The starting design is a nanobody (VHH) set against a YlxR domain-containing protein from Bacillota. Every structure and outcome described here is a model's prediction, plausible but not checked by experiment.

Target sequence: MKKKTPPMRICVGCGELCNKKEMLRIVASPEGTIAIDRTGKAAGRGAYIEPKAECFETAYKAKRLERSLKRAVSADIYENLKAELGLNEAE

Starting nanobody: QVQLQESGGGLVQAGGSLRLSCAASGSSVRYSLATWYRQAPGKQREWVATMLFKDLIFYASSVEGRFTLSRDNAKNTVYLQMNSLKPEDTAVYYCNLFRRFRNYWGQGTQVTVSS

Here is the predicted structure of the unmutated complex.
Amino acid sequence: MKKKTPPMRICVGCGELCNKKEMLRIVASPEGTIAIDRTGKAAGRGAYIEPKAECFETAYKAKRLERSLKRAVSADIYENLKAELGLNEAE
Amino acid sequence: QVQLQESGGGLVQAGGSLRLSCAASGSSVRYSLATWYRQAPGKQREWVATMLFKDLIFYASSVEGRFTLSRDNAKNTVYLQMNSLKPEDTAVYYCNLFRRFRNYWGQGTQVTVSS
């Protein structure tokens, strides 16, 4: 019988163990750049988040991305992430 | 006022296909995080698929390869194409748009897949 489990990672939003393929990967490169990793192949430390409103909201408000990546996340990177995730607060 | 209207549900035999529509007014689908959920009787609501602003799409593993999420910005409508349907796909399907920390939900559309 099938015994393999898909690759799993903790969602930084809810803290649950989730299928890596079902999550957005955000990566901190060795040079210190932080970006959304659309390919899954980018080198560096990655953080995973389920593409759910509650997970984005929780991760943003509790600054879990910075903790998971162990790096400061610049204002520019936060602005890009907010726009892509629909978290712009006003307007 | 943001309003969502789901449509396209129905009764279909296993192996068949349906296309669900979520027509929005009062907010653009282009700039929203668009998500489909489903809920079978007596079960928790299950995430199905999400489309991010830049056309980055994620699927639940249970539907990947069979369901396709798409968007028509001119019609302000999000679609869920469901192929190779199974009885396990039977549920009420809900469209959700998330923008500016606000969630907007449709009323749901029933999908029933008979064996």

Numbering is sequential along each chain, not by an antibody scheme. The nanobody's W47, T50 and F58 gather around target P51, and its S61 hydrogen-bonds to target E22. Its L33 and L52 rest on target F56, while CDR3 reaches the target's C-terminal tail. Each candidate mutates the incumbent, the best nanobody so far.

## Candidate 1

Which way does predicted affinity move with R100L+F101L? Downward. In CDR3, R100 shares a backbone hydrogen bond with target G86 and lies against N88 and E91, while F101 contacts target E57, Y60, L87 and E89. The double mutant has no reliable pose, so neither the lost charge nor the lost ring can be singled out.

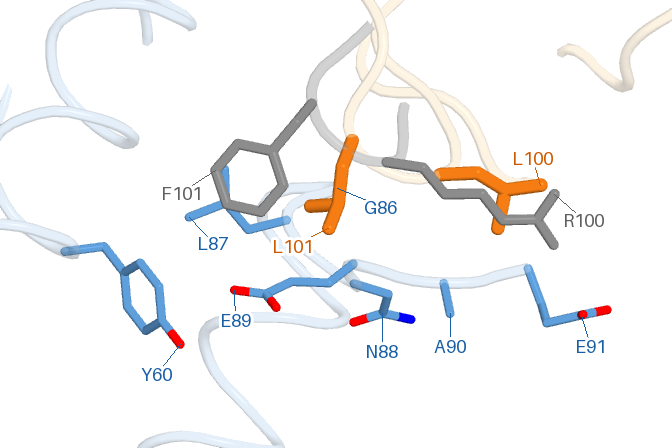
R100L+F101L overlaid on the incumbent's pose near target Y60 and G86–E91, with old side chains gray, new ones orange and target residues blue. Only one of the repeated predictions is pictured each time, with dashes for its possible hydrogen bonds; only those that persist from model to model count as bonds in the text.

## Candidate 2

Is L33I a gain or a loss for predicted binding? Seemingly a loss. L33, in CDR1, rests on target F56, and with isoleucine the model cannot place the nanobody with confidence. The two side chains are equally large, so branching nearer the backbone may spoil the fit.

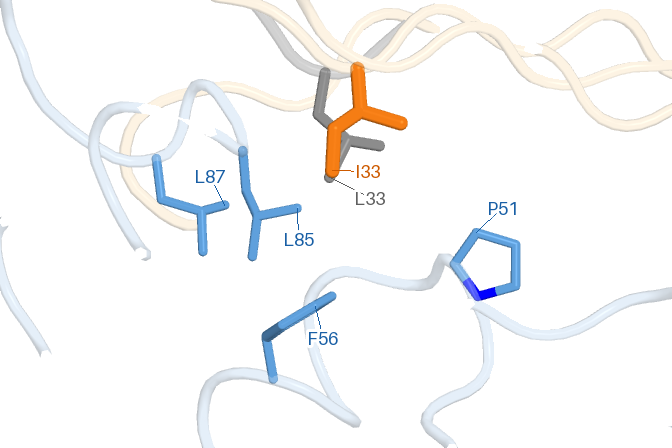
L33I beside target P51, F56, L85 and L87.

## Candidate 3

T50D+F53M+R100K: gain, loss or wash? A predicted loss, with no dependable pose. In CDR2, T50 hydrogen-bonds to the backbone of target P51 and F53 leans on target E84, while R100 holds the tail. Aspartate could be costly to bury against P51, though it is not tested alone.

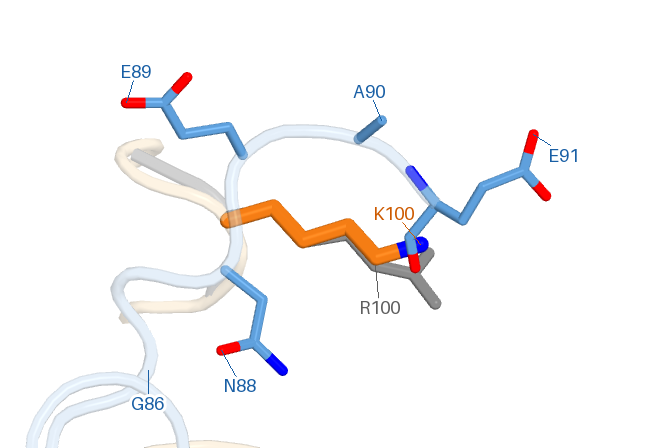
R100K overlaid on the incumbent's pose near target G86, N88 and E91.

## Candidate 4

Should L33Y be a priority to make? No; predicted binding falls. Leucine's contact with target F56 gives way to an uncertain pose. Since both isoleucine and tyrosine fare worse, this spot seems to need leucine's particular shape.

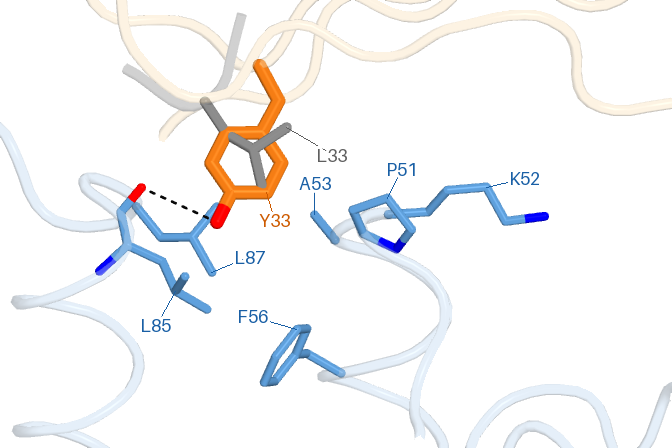
L33Y near target P51, K52, A53 and F56.

## Candidate 5

True or false: K54G+Y59F+R100I changes predicted binding very little. False; it deteriorates. Glycine removes the positive charge of K54 from near target R38, which might seem helpful. But it also loosens CDR2, and the other mutations alter Y59, which grazes target E22, and R100 at the tail. No clear pose emerges to show which matters.

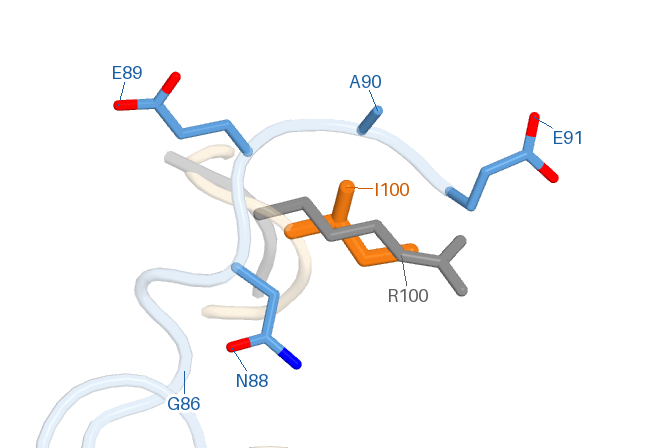
R100I overlaid on the incumbent's pose near target G86, N88 and E91.

## Candidate 6

Where does L52V+F58N+F98Y send predicted affinity? Down, and the pose becomes uncertain. In the incumbent, L52 meets target F56, F98 meets target A53 and L87, and F58 covers target E22, M23, L24 and P51. A small, polar asparagine is a plausible culprit on that last patch, although it comes with other changes.

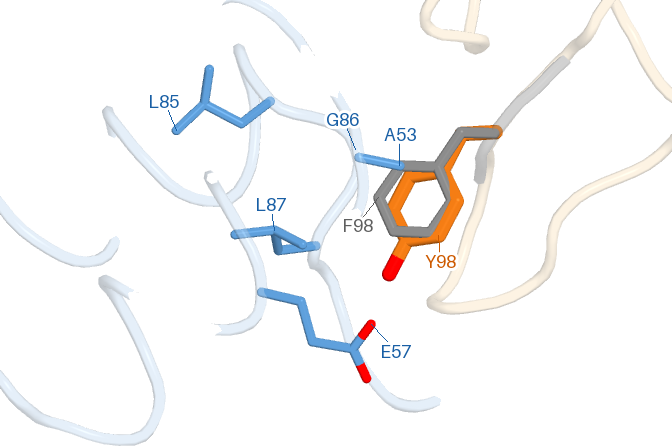
F98Y overlaid on the incumbent's pose near target A53, E57 and L87.

## Candidate 7

Would you call R99L a gain or a loss? Apparently a loss, by prediction. R99, in CDR3, only brushes target G86 and E91, yet the mutant has no trustworthy pose. Such light contact does not explain the result; attraction to the acidic tail or an effect on loop shape might.

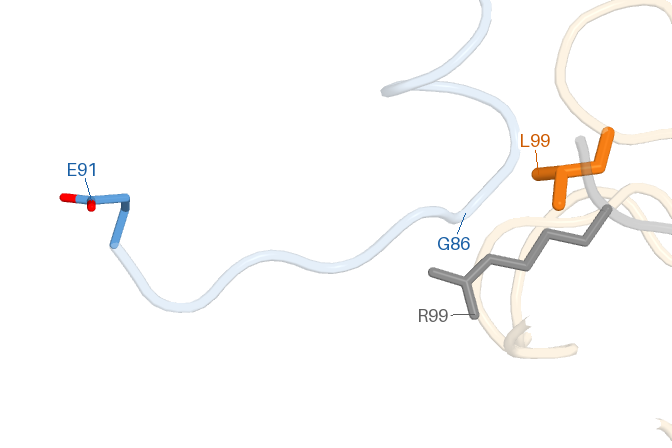
R99L beside target G86 and E91.

## Candidate 8

A quick check on F53P: gain, loss or wash? A large predicted gain. Phenylalanine lies against target E84, and proline keeps that contact while adding L85. Proline also restricts the backbone, so it may hold CDR2 in a shape suited to the end of this target helix. This candidate becomes the incumbent.

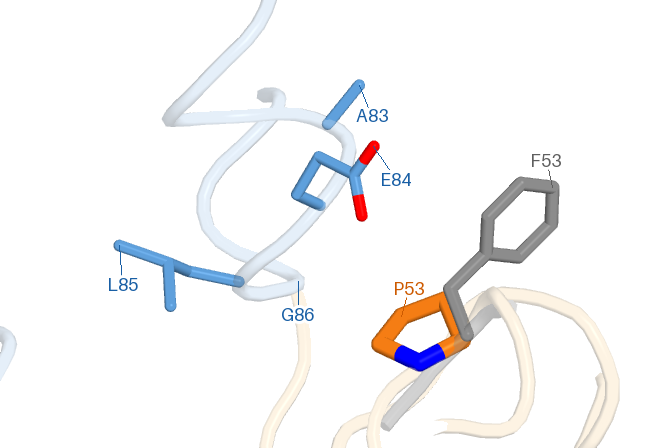
F53P beside target A83–G86.

## Candidate 9

Does L52Y+F98Y deserve priority? Yes; predicted binding rises. In the incumbent, L52 makes only glancing contacts, whereas tyrosine settles against target P51, L85 and L87, apparently filling a nonpolar hollow. Y98 keeps target A53 but gives up L87.

Nearby, the nanobody's K54 gains packing and a backbone hydrogen bond with target L85, its P53 shifts from L85 to L87, and its L33 leaves target F56. Both tyrosines carry forward, with the credit undivided.

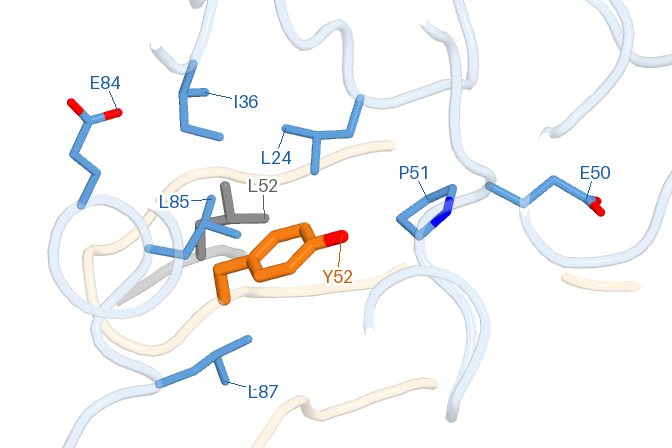
L52Y among target P51, L85 and L87.

## Candidate 10

True or false: Y52L+L56M+N103H leaves predicted binding about the same. False; it weakens. Leucine at 52 trades target P51 and L87 for F56, and K54 loses its backbone bond to target L85. M56 reaches target L24 and R38, which leucine only skims, while position 103 stays peripheral. The added methionine contacts seem not to repay the CDR2 losses.

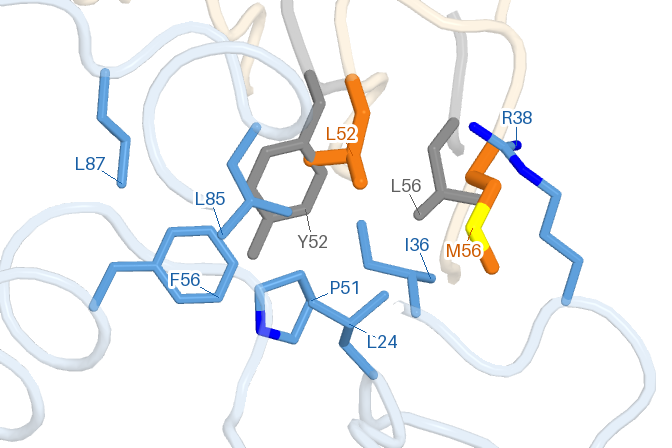
Y52L+L56M near target L24, R38, P51, F56, L85 and L87.

## Candidate 11

In which direction does T50F+F58Q+R100Y move predicted affinity? Sharply downward, leaving no reliable pose. Phenylalanine cannot make the threonine hydroxyl's hydrogen bond at target P51, glutamine removes the ring covering target E22–L24, and tyrosine cannot keep the salt bridge that R100 now forms with target E89. Any of these could contribute.

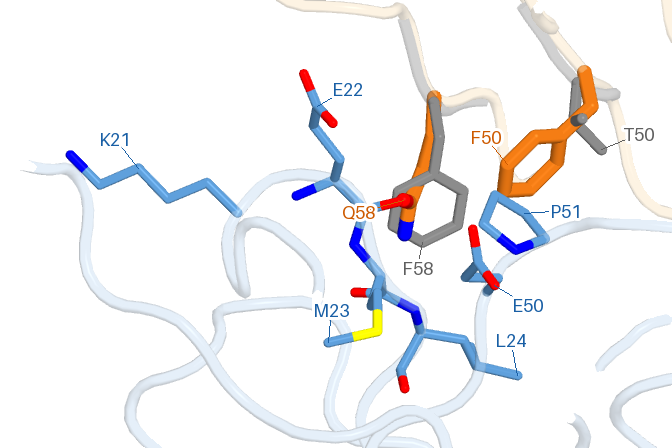
T50F+F58Q overlaid on the incumbent's pose near target K21–L24, E50 and P51.

## Candidate 12

Is P53D+R100V a gain or a loss in the model? Seemingly a heavy loss. P53 fits against target G86 and L87, and R100 pairs with target E89; the mutant cannot be placed reliably. Adding a negative charge and removing a positive one probably suits the acidic tail poorly, and proline's rigidity goes too.

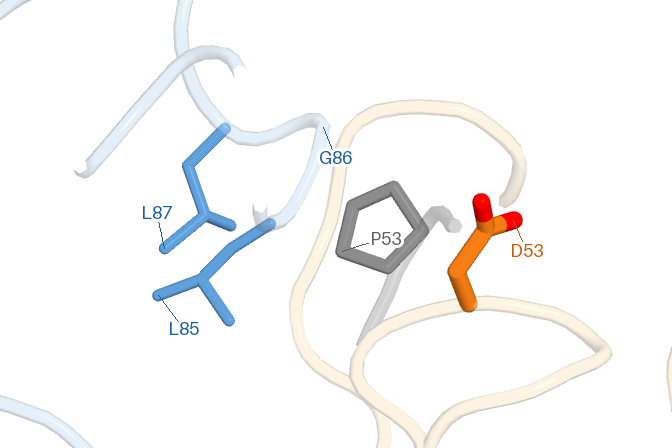
P53D overlaid on the incumbent's pose near target L85–L87.

## Candidate 13

Gain, loss or wash for S32P+Y52K+Y98F? A large predicted loss, with the pose unresolved. S32 hardly reaches target L87, but proline could distort CDR1. Lysine would put a charge where Y52 meets nonpolar target P51, L85 and L87, and Y98 loses its hydroxyl near target A53. The lysine is a reasonable, unproven suspect.

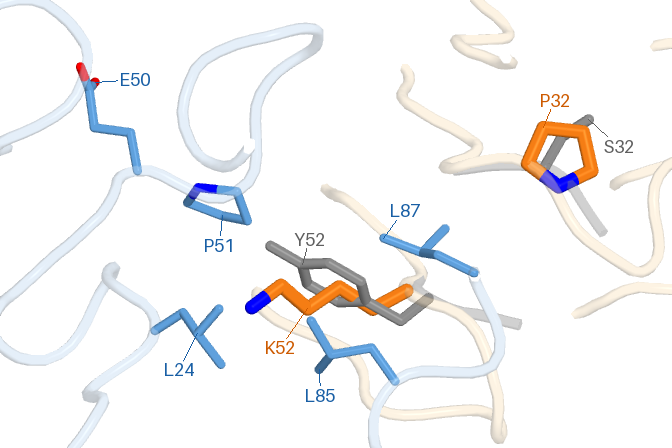
S32P+Y52K overlaid on the incumbent's pose near target P51, L85 and L87.

## Candidate 14

Is Y31K+L56I+F101L worth prioritizing? Yes; binding is expected to improve. In CDR1, lysine keeps tyrosine's contact with target E89 and adds a salt bridge. I56 rests on target R38, previously just grazed, and K54 picks up target E84. L101 retreats from target E57, so that ring contact appears dispensable here. The charge pairing is an appealing explanation, but the mutations succeed, and carry forward, as a set.

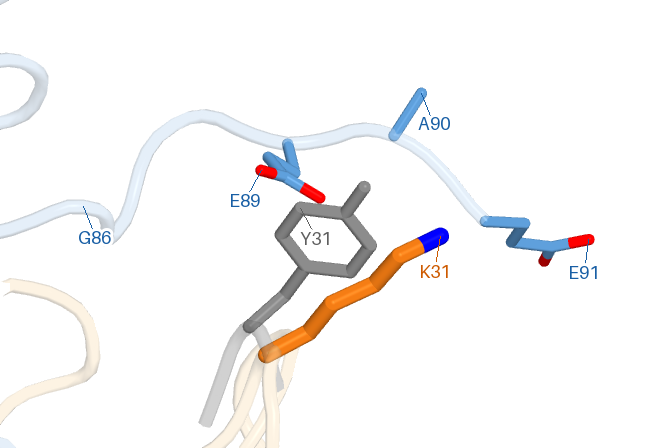
Y31K beside target G86 and E89–E91.

## Candidate 15

True or false: I56M+Y98F+L101F has little effect on predicted binding. False; it drops steeply. M56 adds target L24 and I36 to R38, F101 regains target E57, and K31 reaches target E91. Against that, F98 keeps target A53 but loses E54. The tyrosine hydroxyl may matter, but the contacts do not account for so large a fall.

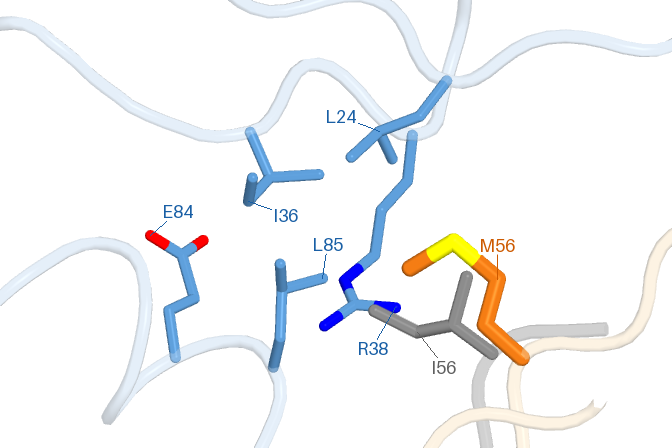
I56M among target L24, I36 and R38.

## Candidate 16

Which way does predicted affinity go with Y52L+K54R+I56M? Down. Leucine at 52 moves to target F56, abandoning tyrosine's P51, L85 and L87. R54 keeps target E84 but loses L85, its backbone bond and G86. M56 adds target L24, and Y98 swaps target E54 for a hydrogen bond to E57. As in candidate 10, removing Y52 coincides with losing the backbone bond, suggesting that the ring helps position CDR2.

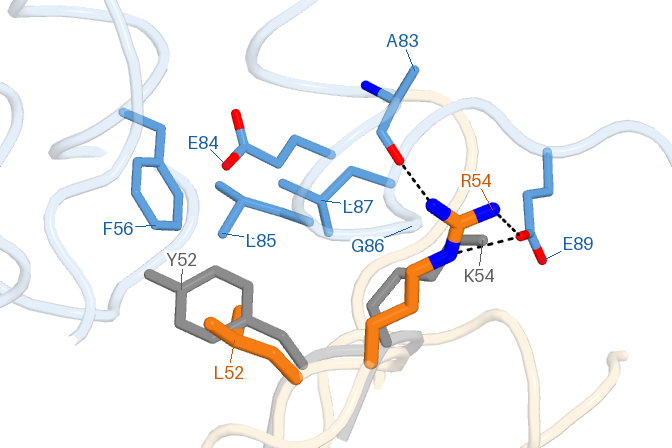
Y52L+K54R near target F56 and A83–L87.

## Candidate 17

Do you expect a gain or a loss from K54R+I56M+F58M? The prediction is a large loss. R54 keeps lysine's contacts and adds a hydrogen bond to the backbone of target A83. M56 adds target L24 and I36, and M58 touches the same residues as phenylalanine. However, the nanobody's L33 and W47 both lose target K52, and its Y98 loses target E54. Flexible side chains may seat the interface less well, though the contacts explain this only partly.

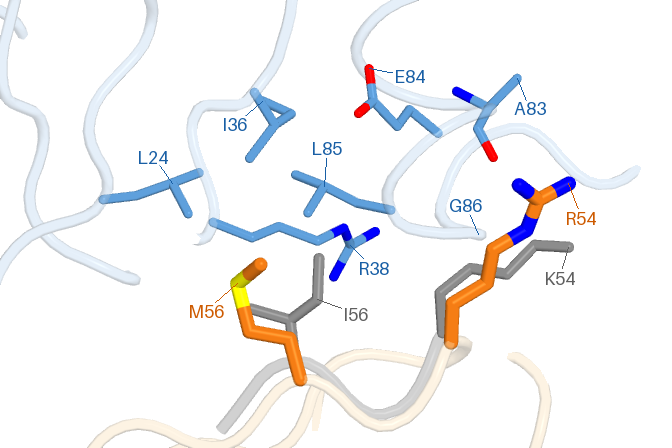
K54R+I56M near target L24, I36, R38 and A83–G86.

## What the target wants

The best design is candidate 14, which carries Y31K+L52Y+F53P+L56I+F98Y+F101L. It has a confidently modelled interface and is predicted to bind far better than the start.

Final nanobody: QVQLQESGGGLVQAGGSLRLSCAASGSSVRKSLATWYRQAPGKQREWVATMYPKDIIFYASSVEGRFTLSRDNAKNTVYLQMNSLKPEDTAVYYCNLYRRLRNYWGQGTQVTVSS

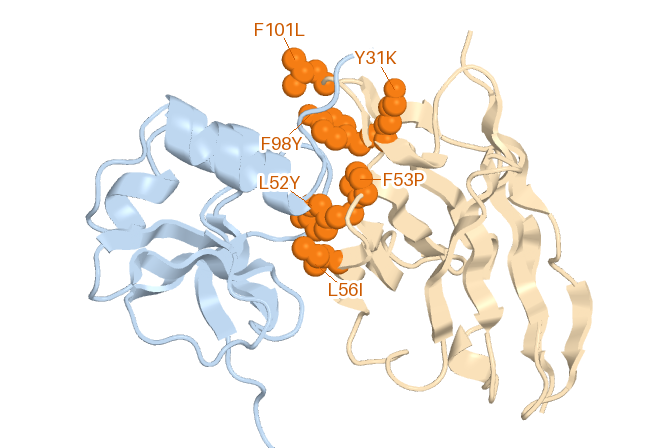
The final complex, with the target pale blue, the nanobody pale orange and side chains that differ from the start as orange spheres.

The predictions favor an aromatic core around target P51, built from the nanobody's W47, Y52 and F58, with T50 and S61 supplying hydrogen bonds to target P51 and E22. Along target E84–L87, they favor a rigid proline at binder position 53, the only gain traced to a single mutation, followed by K54 with its backbone bond to target L85.

The acidic tail appears to suit positive side chains: in the final model, the nanobody's K31 pairs with target E89 and its R100 with target E91. The predictions also favor keeping binder L33 and R99, whose individual replacements fare worse. With less certainty, they support Y98 against target A53 and E54, and a compact I56 against target R38.

They argue against removing positive charge from CDR3, placing charged or small polar residues in the core, and using methionine at binder position 56, although most of this evidence comes from combined mutations. That methionine adds contacts every time it appears, yet every candidate carrying it is predicted to bind less well, so a wider footprint alone is a poor guide.